The binder covers a patch of a bacterial gamma-butyrobetaine hydroxylase-like N-terminal domain made of loops, strands and a short stretch of helix. This surface mixes aromatic and aliphatic side chains with polar and charged ones.

Target sequence: MEYHVPKLITRNSQSELKIIWNDGKECLYSLRELRALCMCALCRHEITGERLVKIENIPEDINLTNIEIVGNYALSFTWTDNHSTGIYSYDYLRSLCKVSK

Starting binder sequence: QLSAEELLHKYFKERMNDPFFRRQAKDFEMFLNYYHYLRKRFGSDREFRYRERKIMRSFEIALRTGDKKLFLKALAEFRRLRRRIARKYGLQ

Folding the sequences together gives this model.
């Protein structure tokens, strides 16, 4: 079984995060889209799965103030809107990967 | 030193070949998020600790043995615990 683990996490631009994975794949993530895709109880209804946050309500200049590793399987992000309640599993982050060469 | 969250994620990943568990992947991700939040905020509450220990053990057993009924029961018990904590502390 293959586990996806980040080798490098870095800013790609003012609005993008780059993750290089242990298998060599490079993934770019829009920070605003990542914020919109938070799976925490404030962003997703726990029973229905309905998204409670819409992208138009997220500041265009949303950014990260902190990144923490959670249990060797996930990242926790702290955002400039003071949101910090979500974790993004490595599998989830990998599933959100936009193809890059 | 594996945390309870990390251990369950590992076992869940090992079940992804079973279509039942594969269909639970989104709900399981949401469970991990909510559990992480509750543990961070209410981890010193004795009732929470007692109940979450039992629920997490049930999840572990279910995922190690492939027991689908026990897995769904553990999810239901967690949702009850979440509602109980929400009422106790006035959360939404």
């Amino acid at each position: 079984m293959e586990y996806h683990v980040p080798k490098l996490i870095t800013r790609n631009s003012q609005s993008e995060l780059k993750i290089i994975w242990n298998d060599g794949k490079e993934c770019l993530y829009s920070l605003r889209e990542l914020r919109a895709l938070c799976m925490c109880a404030l962003c997703r209804h726990e029973i229905t799965g309905e998204r409670l946050v819409k992208i138009e309500n997220i500041p265009e200049d949303i950014n990260l103030t902190n990144i923490e590793i959670v249990g060797n399987y996930a990242l926790s992000f702290t955002w400039t809107d003071n949101h910090s309640t979500g974790i993004y599993s490595y599998d989830y982050l990998r599933s959100l990967c936009k193809v890059s060469k | 030193q594996l945390s309870a969250e990390e251990l369950l994620h590992k076992y869940f990943k090992e079940r992804m070949n079973d279509p039942f568990f594969r269909r639970q992947a989104k709900d399981f991700e949401m469970f991990l998020n909510y559990y992480h939040y509750l543990r961070k905020r209410f981890g010193s509450d004795r009732e929470f600790r007692y109940r979450e220990r039992k629920i997490m053990r049930s999840f572990e057993i279910a995922l190690r043995t492939g027991d689908k009924k026990l897995f769904l029961k553990a999810l239901a018990e967690f949702r009850r615990l979440r509602r109980r904590i929400a009422r106790k502390y006035g959360l939404q």

All structures and binding effects described here are computed, and none has been measured. Each variant is built on the working design, the best so far, and compared with it. Substitutions are always in the binder.

## Variant 1: position 9

What is the effect of leucine in place of His9, in helix 1?

Prediction: The substitution is expected to help. The starting binder has no reliably modelled position on the target, whereas this variant settles with Leu9 against the target's Tyr73. A nonpolar side chain probably suits that aromatic ring better than histidine does. Leu9 enters the working design.

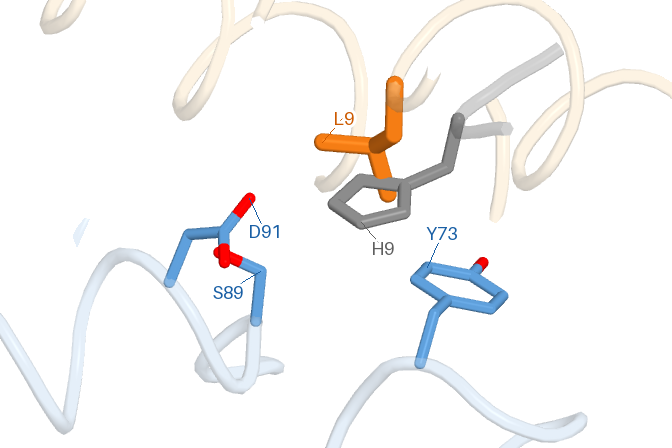
Leucine in place of His9 near the target's Tyr73, Ser89 and Asp91, with the old side chain gray, the new one orange and target residues blue. Throughout, dashed lines are the polar contacts of just the one model drawn; the description keeps to bonds found in a majority of the models.

## Variant 2: position 29

How does the binder fare with histidine in place of Glu29, in helix 2?

Prediction: This is predicted to be severely damaging. Glu29 rests against the target's Met39 and Tyr92 and hydrogen-bonds to both the backbone and side chain of its Ser89. With histidine, the binder's placement becomes uncertain, perhaps because the ring cannot reproduce those paired bonds.

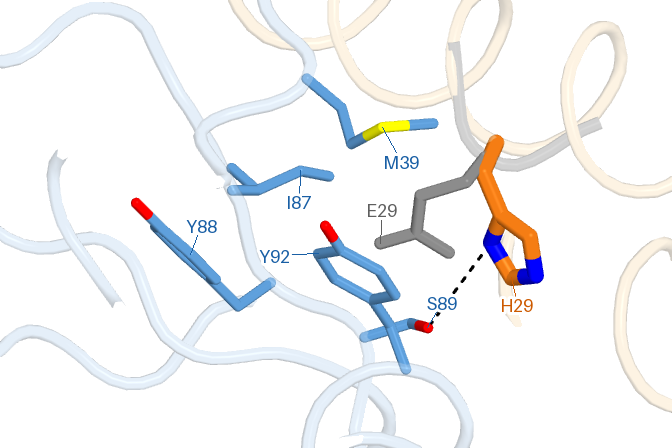
Histidine in place of Glu29, beside the target's Met39, Ser89 and Tyr92.

## Variant 3: positions 29, 33 and 82

What follows from combining phenylalanine in place of Glu29, tryptophan in place of Asn33 and lysine in place of Arg82?

Prediction: The combination is expected to hurt greatly, leaving no dependable model of the complex. In the working design, Asn33 of helix 2 nestles against the target's Met39, Cys40 and Ile87 and hydrogen-bonds to the Ile87 backbone. Arg82 of helix 4 forms a salt bridge with the target's Glu46. Bulky rings at 29 and 33 could disrupt the hydrogen bonding, but no single substitution can be blamed.

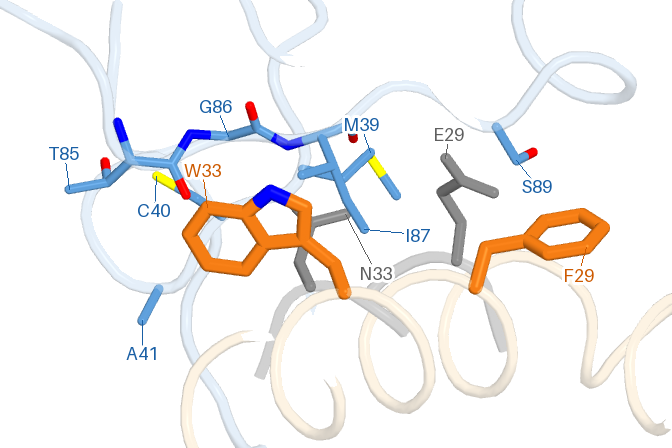
Tryptophan in place of Asn33 and phenylalanine in place of Glu29, overlaid on the earlier design's pose near the target's Met39, Ile87 and Ser89.

## Variant 4: position 5

What happens with leucine in place of Glu5, early in helix 1?

Prediction: Heavy damage is predicted. Glu5 lies against the target's Tyr73, and with leucine the binder has no well-defined placement. Leucine would ordinarily suit an aromatic neighbour, so the contacts do not explain this result.

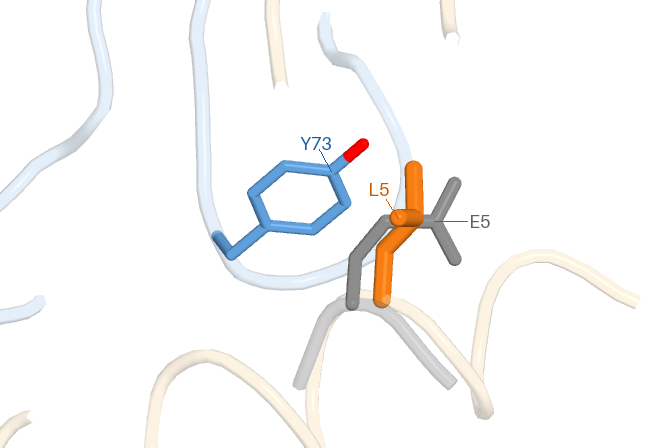
Leucine in place of Glu5, next to the target's Tyr73.

## Variant 5: position 5

And what about arginine in place of Glu5?

Prediction: This too is expected to hurt badly, and the modelled arrangement is again unreliable. Positive charge near a helix's N-terminal end is generally unfavorable, which may contribute. The original contact with the target's Tyr73 offers no clear explanation.

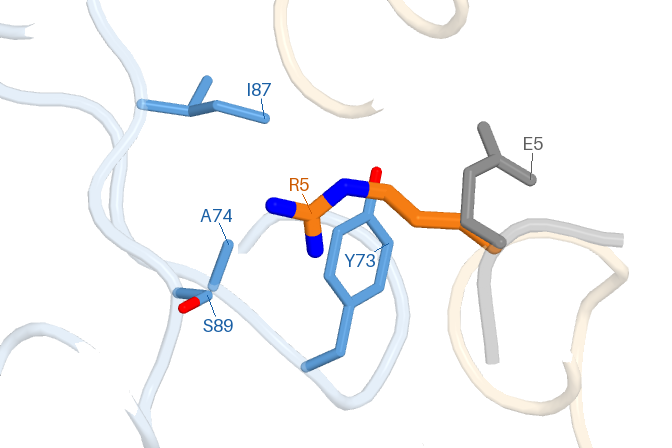
Arginine in place of Glu5, overlaid on the earlier design's pose near the target's Tyr73 and Ala74.

## Variant 6: position 33

What does isoleucine in place of Asn33 do?

Prediction: It is predicted to be highly damaging, and the binder loses its defined position. Isoleucine might seem a match for the target's Met39, Cys40 and Ile87, but its side chain cannot hydrogen-bond to the Ile87 backbone. The fit of asparagine's small amide probably matters more than added nonpolar surface.

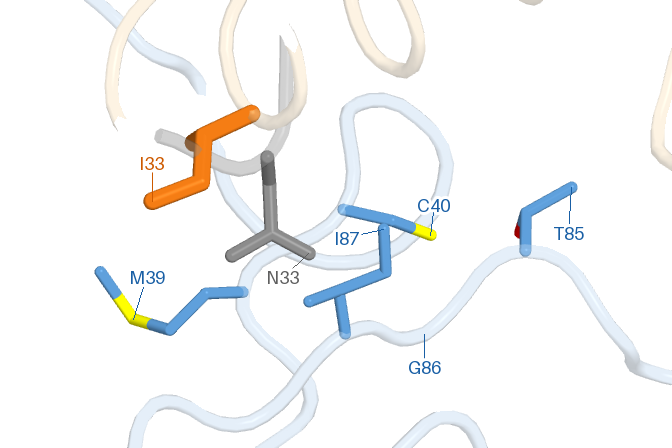
Isoleucine in place of Asn33, among the target's Met39, Cys40 and Ile87.

## Variant 7: positions 9, 32 and 83

What comes of methionine in place of Leu9, arginine in place of Leu32 and tyrosine in place of Arg83?

Prediction: Together they are expected to hurt severely, and no trustworthy placement emerges. Beforehand, Leu9 meets the target's Tyr73, Leu32 of helix 2 grazes its Ile87 and Ser89, and Arg83 of helix 4 has no lasting contact. A flexible side chain at 9 or a charge at 32 could be responsible, but their effects cannot be separated.

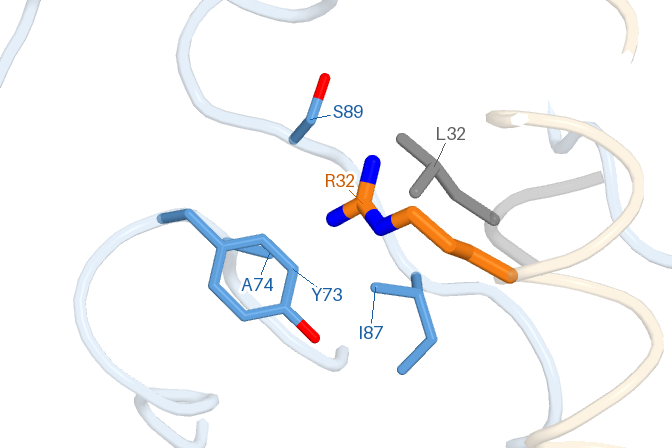
Arginine in place of Leu32, near the target's Tyr73, Ile87 and Ser89.

## Variant 8: position 13

How does arginine in place of Lys13, in helix 1, affect the design?

Prediction: The substitution is predicted to be advantageous. Lys13 touches the target's Met1, forms a salt bridge with its Asp91 and hydrogen-bonds to its Glu2 backbone. Arginine gives up that hydrogen bond, keeps the other contacts and also reaches the target's Tyr3. Its broad, flat charged group plausibly serves both the acid and the aromatic ring. Arg13 is carried forward.

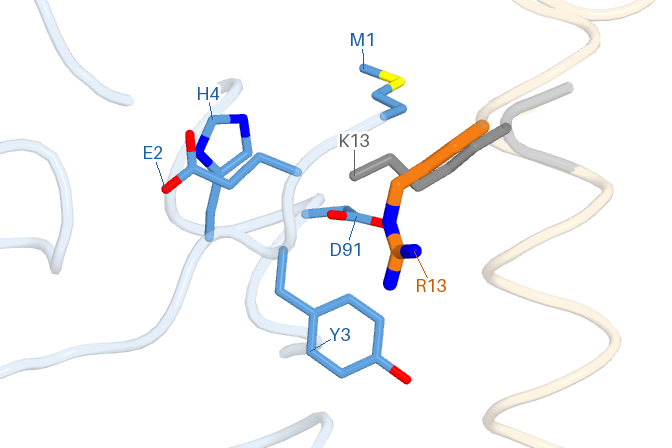
Arginine in place of Lys13, with the target's Met1, Glu2, Tyr3 and Asp91.

## Variant 9: position 32

What is the result of methionine in place of Leu32?

Prediction: It is expected to hurt. Methionine trades leucine's light touch on the target's Ile87 and Ser89 for contact with its Tyr73. The new contact brings no overall gain, possibly because it requires pinning down a more flexible side chain.

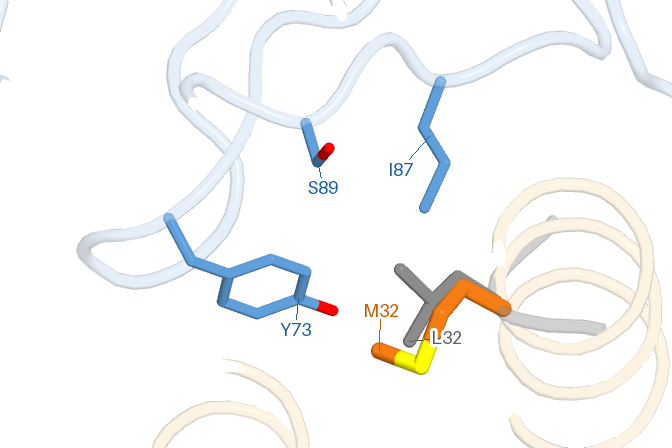
Methionine in place of Leu32, beside the target's Tyr73, Ile87 and Ser89.

## Variant 10: positions 29, 34 and 56

How does a variant fare with histidine in place of Glu29, histidine in place of Tyr34 and leucine in place of Met56?

Prediction: The set is predicted to be damaging. This time His29 has a modelled position, touching the target's Tyr92 and hydrogen-bonding to its Ser89, but without glutamate's Ser89 backbone bond or Met39 contact. In helix 2, Tyr34 touches only the target's Ala41, while His34 adds Cys40, Glu46 and a hydrogen bond to the Ala41 backbone. Position 56, in helix 3, stays out of steady contact.

The binder's Arg83 also loses a salt bridge that it makes with the target's Glu46 in the current working design. Given variant 2, His29 is a likely contributor to the decline.

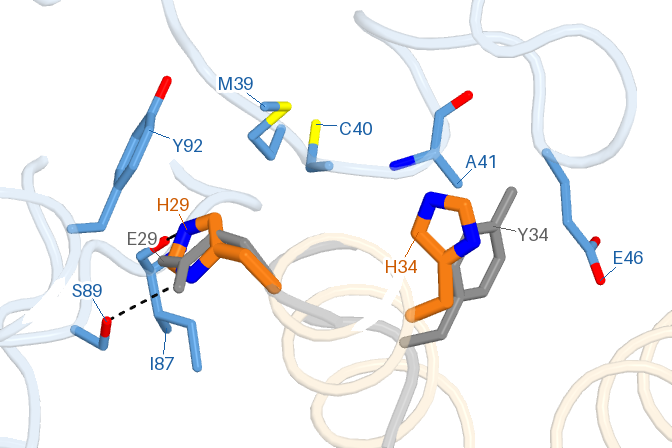
Histidine in place of both Glu29 and Tyr34, near the target's Met39, Ala41, Glu46 and Ser89.

## Variant 11: positions 5, 32 and 83

What happens with isoleucine in place of Glu5, phenylalanine in place of Leu32 and glutamate in place of Arg83?

Prediction: These substitutions are expected to hurt as a group. Ile5 still meets the target's Tyr73, and Phe32 only brushes its Ile87. Glu83 turns a salt bridge with the target's Glu46 into a close pairing of negative charges. Elsewhere, the binder's Glu6 loses a hydrogen bond to the target's Asn72 backbone, and Arg13 no longer fits snugly against the target's Asp91. Repulsion is a plausible cause, though it is not tested alone.

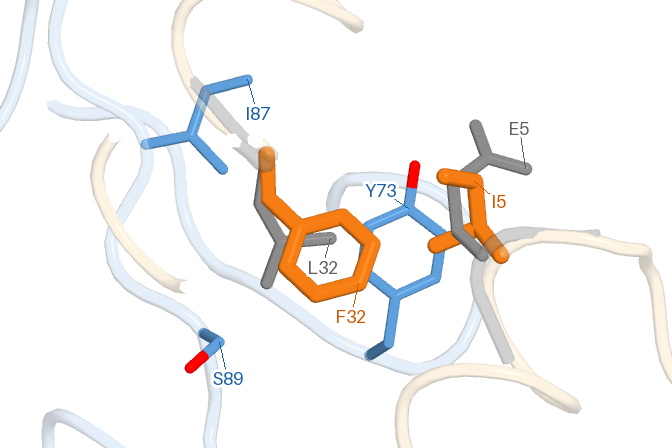
Phenylalanine in place of Leu32 and isoleucine in place of Glu5, near the target's Tyr73, Ile87 and Ser89.

## Variant 12: position 29

What is the effect of threonine in place of Glu29?

Prediction: A large, damaging effect is predicted, with the binder's position left unresolved. Threonine can form hydrogen bonds, but it is uncharged and probably too short to engage the target's Ser89 as glutamate does.

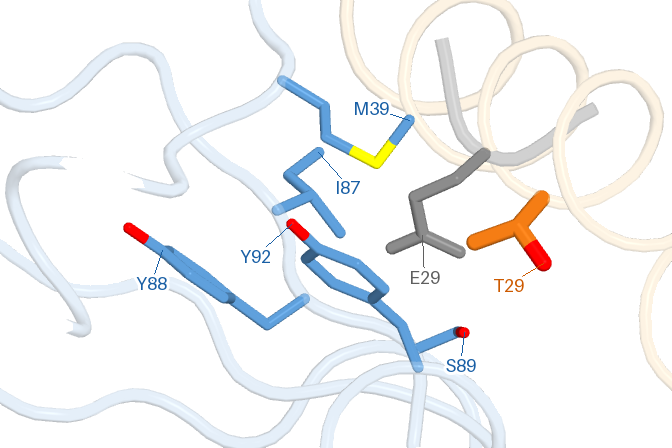
Threonine in place of Glu29, with the target's Met39, Ser89 and Tyr92.

## Variant 13: position 29

How about glutamine in place of Glu29?

Prediction: Even this conservative substitution is expected to hurt greatly, and no stable placement is found. Glutamine keeps the length but swaps an accepting oxygen for a donor group and drops the charge. This suggests that the site around the target's Ser89 needs the carboxylate itself.

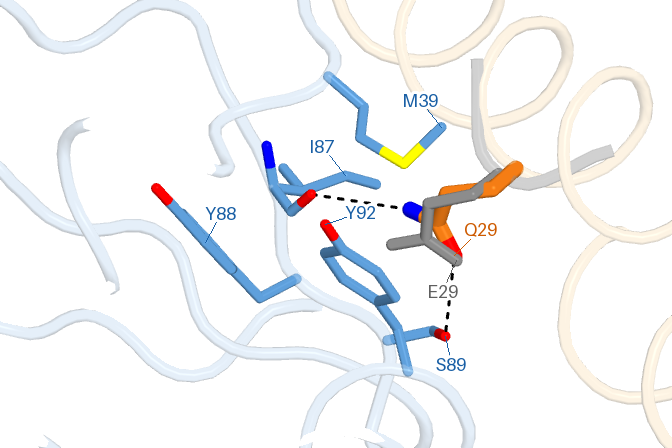
Glutamine in place of Glu29, near the target's Met39, Ser89 and Tyr92.

## Variant 14: position 13

What does tryptophan in place of Arg13 do?

Prediction: It is predicted to be very damaging, leaving the docking uncertain. A large ring could in principle lie against the target's Met1 and Tyr3, but it cannot form a salt bridge with Asp91. Lost charge, added bulk or both may be responsible.

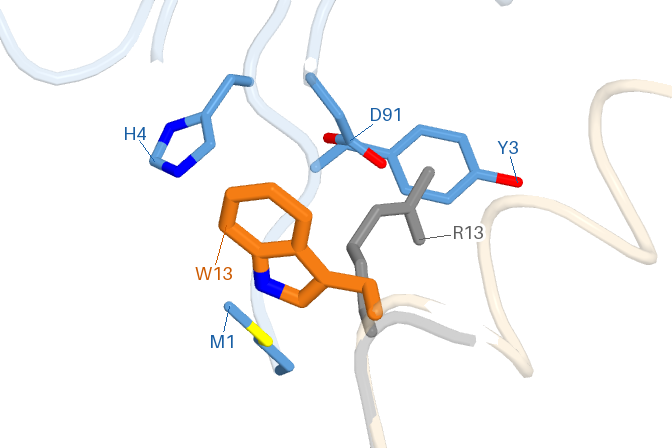
Tryptophan in place of Arg13, overlaid on the earlier design's pose beside the target's Met1, Tyr3 and Asp91.

## Variant 15: position 13

What follows from leucine in place of Arg13?

Prediction: Leucine is also expected to hurt badly, and the complex is again poorly defined. Since a smaller nonpolar residue fares as poorly as a large one, the likely common cause is loss of the positive charge that lysine and arginine offer the target's Asp91.

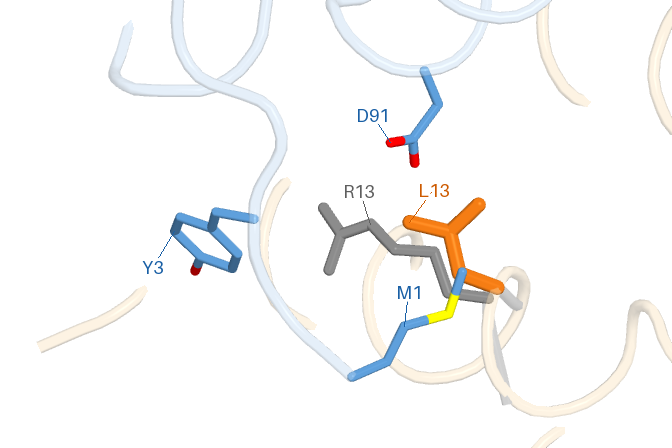
Leucine in place of Arg13, overlaid on the earlier design's pose near the target's Met1, Tyr3 and Asp91.

## Variant 16: position 83

How does the design respond to phenylalanine in place of Arg83?

Prediction: The substitution is predicted to be tolerated, with little change either way. The salt bridge to the target's Glu46 disappears, and phenylalanine finds no consistent partner. That bridge seems dispensable, perhaps because the binder's Arg82 can pair with the same glutamate. The working design keeps Arg83.

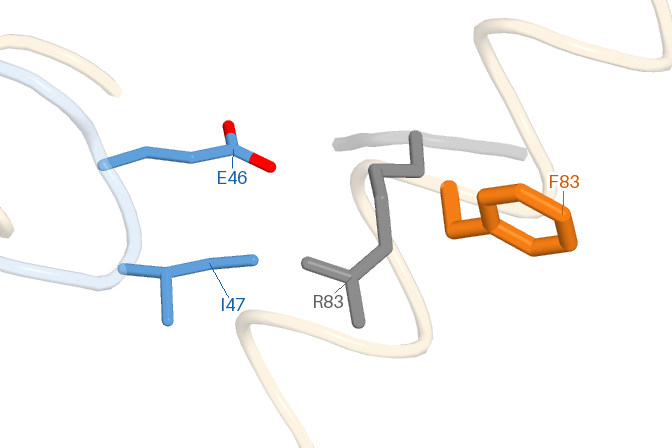
Phenylalanine in place of Arg83, near the target's Glu46 and Ile47.

## Variant 17: positions 6, 33 and 82

What comes of threonine in place of Glu6, glutamine in place of Asn33 and histidine in place of Arg82?

Prediction: The trio is expected to hurt severely, and the binder cannot be placed with assurance. Glu6, in helix 1, normally hydrogen-bonds to the backbone and side chain of the target's Asn72 and leans on its Tyr73. Threonine may fall short of these partners, glutamine may overshoot the target's Ile87 backbone, and mostly neutral histidine is a poor partner for its Glu46. Any of these could account for the loss.

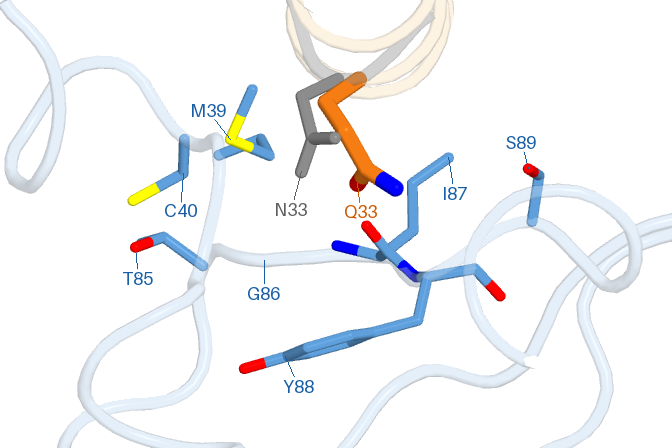
Glutamine in place of Asn33, overlaid on the earlier design's pose among the target's Met39, Cys40 and Ile87.

## Variant 18: position 26

What happens with proline in place of Lys26, in helix 2?

Prediction: Proline is expected to help. Lys26 lies against the target's Met39 but brings its positive charge close to the target's Arg44. Proline only skims Met39 and removes that repulsion, which probably outweighs the reduced contact. The working design takes on Pro26.

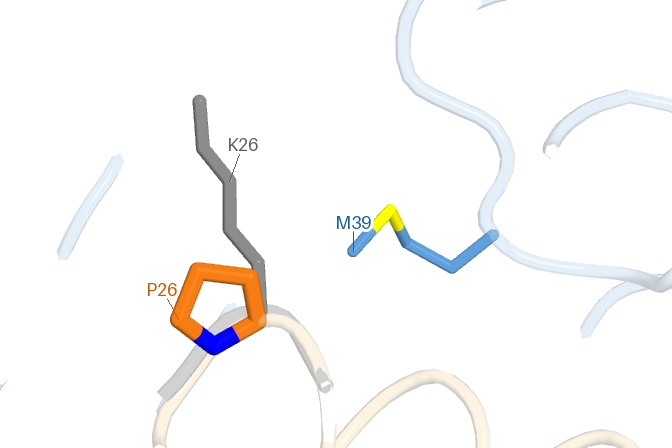
Proline in place of Lys26, next to the target's Met39.

## Variant 19: positions 5, 34 and 71

What is the result of proline in place of Glu5, glycine in place of Tyr34 and tyrosine in place of Phe71?

Prediction: The combination is predicted to be advantageous. Pro5 keeps the contact with the target's Tyr73, showing that an acid is not essential here. Gly34 gives up tyrosine's contact with the target's Ala41, and position 71, in helix 4, has no steady target contact before or after. Proline often suits the first turn of a helix, but the contacts do not explain the gain, and no one substitution can be credited. All three are kept.

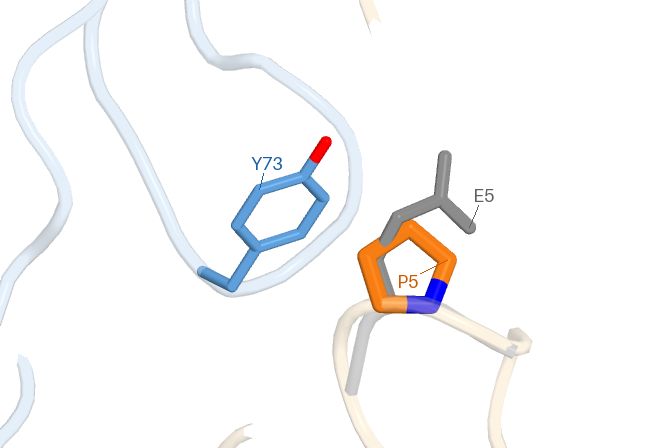
Proline in place of Glu5, beside the target's Tyr73.

## What the target wants

The best design overall is variant 19, which differs from the start by Pro5, Leu9, Arg13, Pro26, Gly34 and Tyr71. It is predicted to bind far better than the starting binder, with a confidently modelled interface.

Final binder sequence: QLSAPELLLKYFRERMNDPFFRRQAPDFEMFLNGYHYLRKRFGSDREFRYRERKIMRSFEIALRTGDKKLYLKALAEFRRLRRRIARKYGLQ

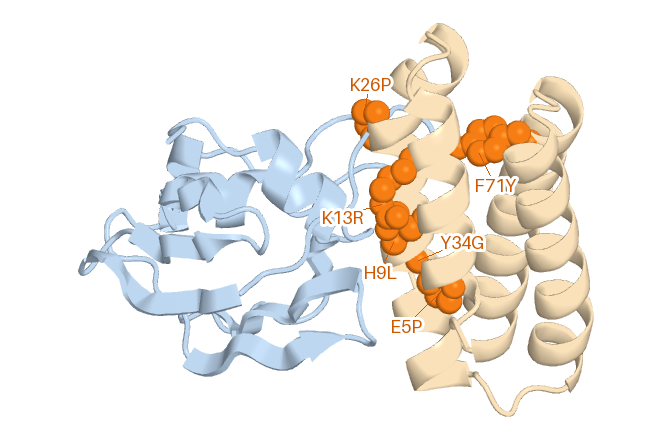
The whole final complex, with the target pale blue, the binder pale orange and side chains that differ from the start as orange spheres.

On helix 1, the predictions favor leucine at 9 against the target's Tyr73, and a positive side chain at 13, preferably arginine, to pair with the target's Asp91 beside Met1 and Tyr3. The binder's Pro5 also meets Tyr73, Glu6 hydrogen-bonds to the target's Asn72, and Met16 touches its Met1.

On helix 2, they favor two precise polar anchors: glutamate at 29 for the target's Ser89 and asparagine at 33 for its Ile87 backbone. Around these, the binder's Met30 contacts the target's Met39 and Arg44, and His36 contacts its Val70 and Ile87.

On helix 4, the binder's Arg79 hydrogen-bonds to the backbone of the target's Glu46, while Arg82 and Arg83 form salt bridges with it. The bridge from 83 appears optional, and substitutions at 82 are never tested alone.

The predictions argue against replacing the binder's Glu29 or Asn33, and against nonpolar residues at 13, leucine or arginine at 5, and methionine at 32. They also favor keeping positive charge at 26 away from the target's Arg44 and, less certainly, negative charge at 83 away from its Glu46.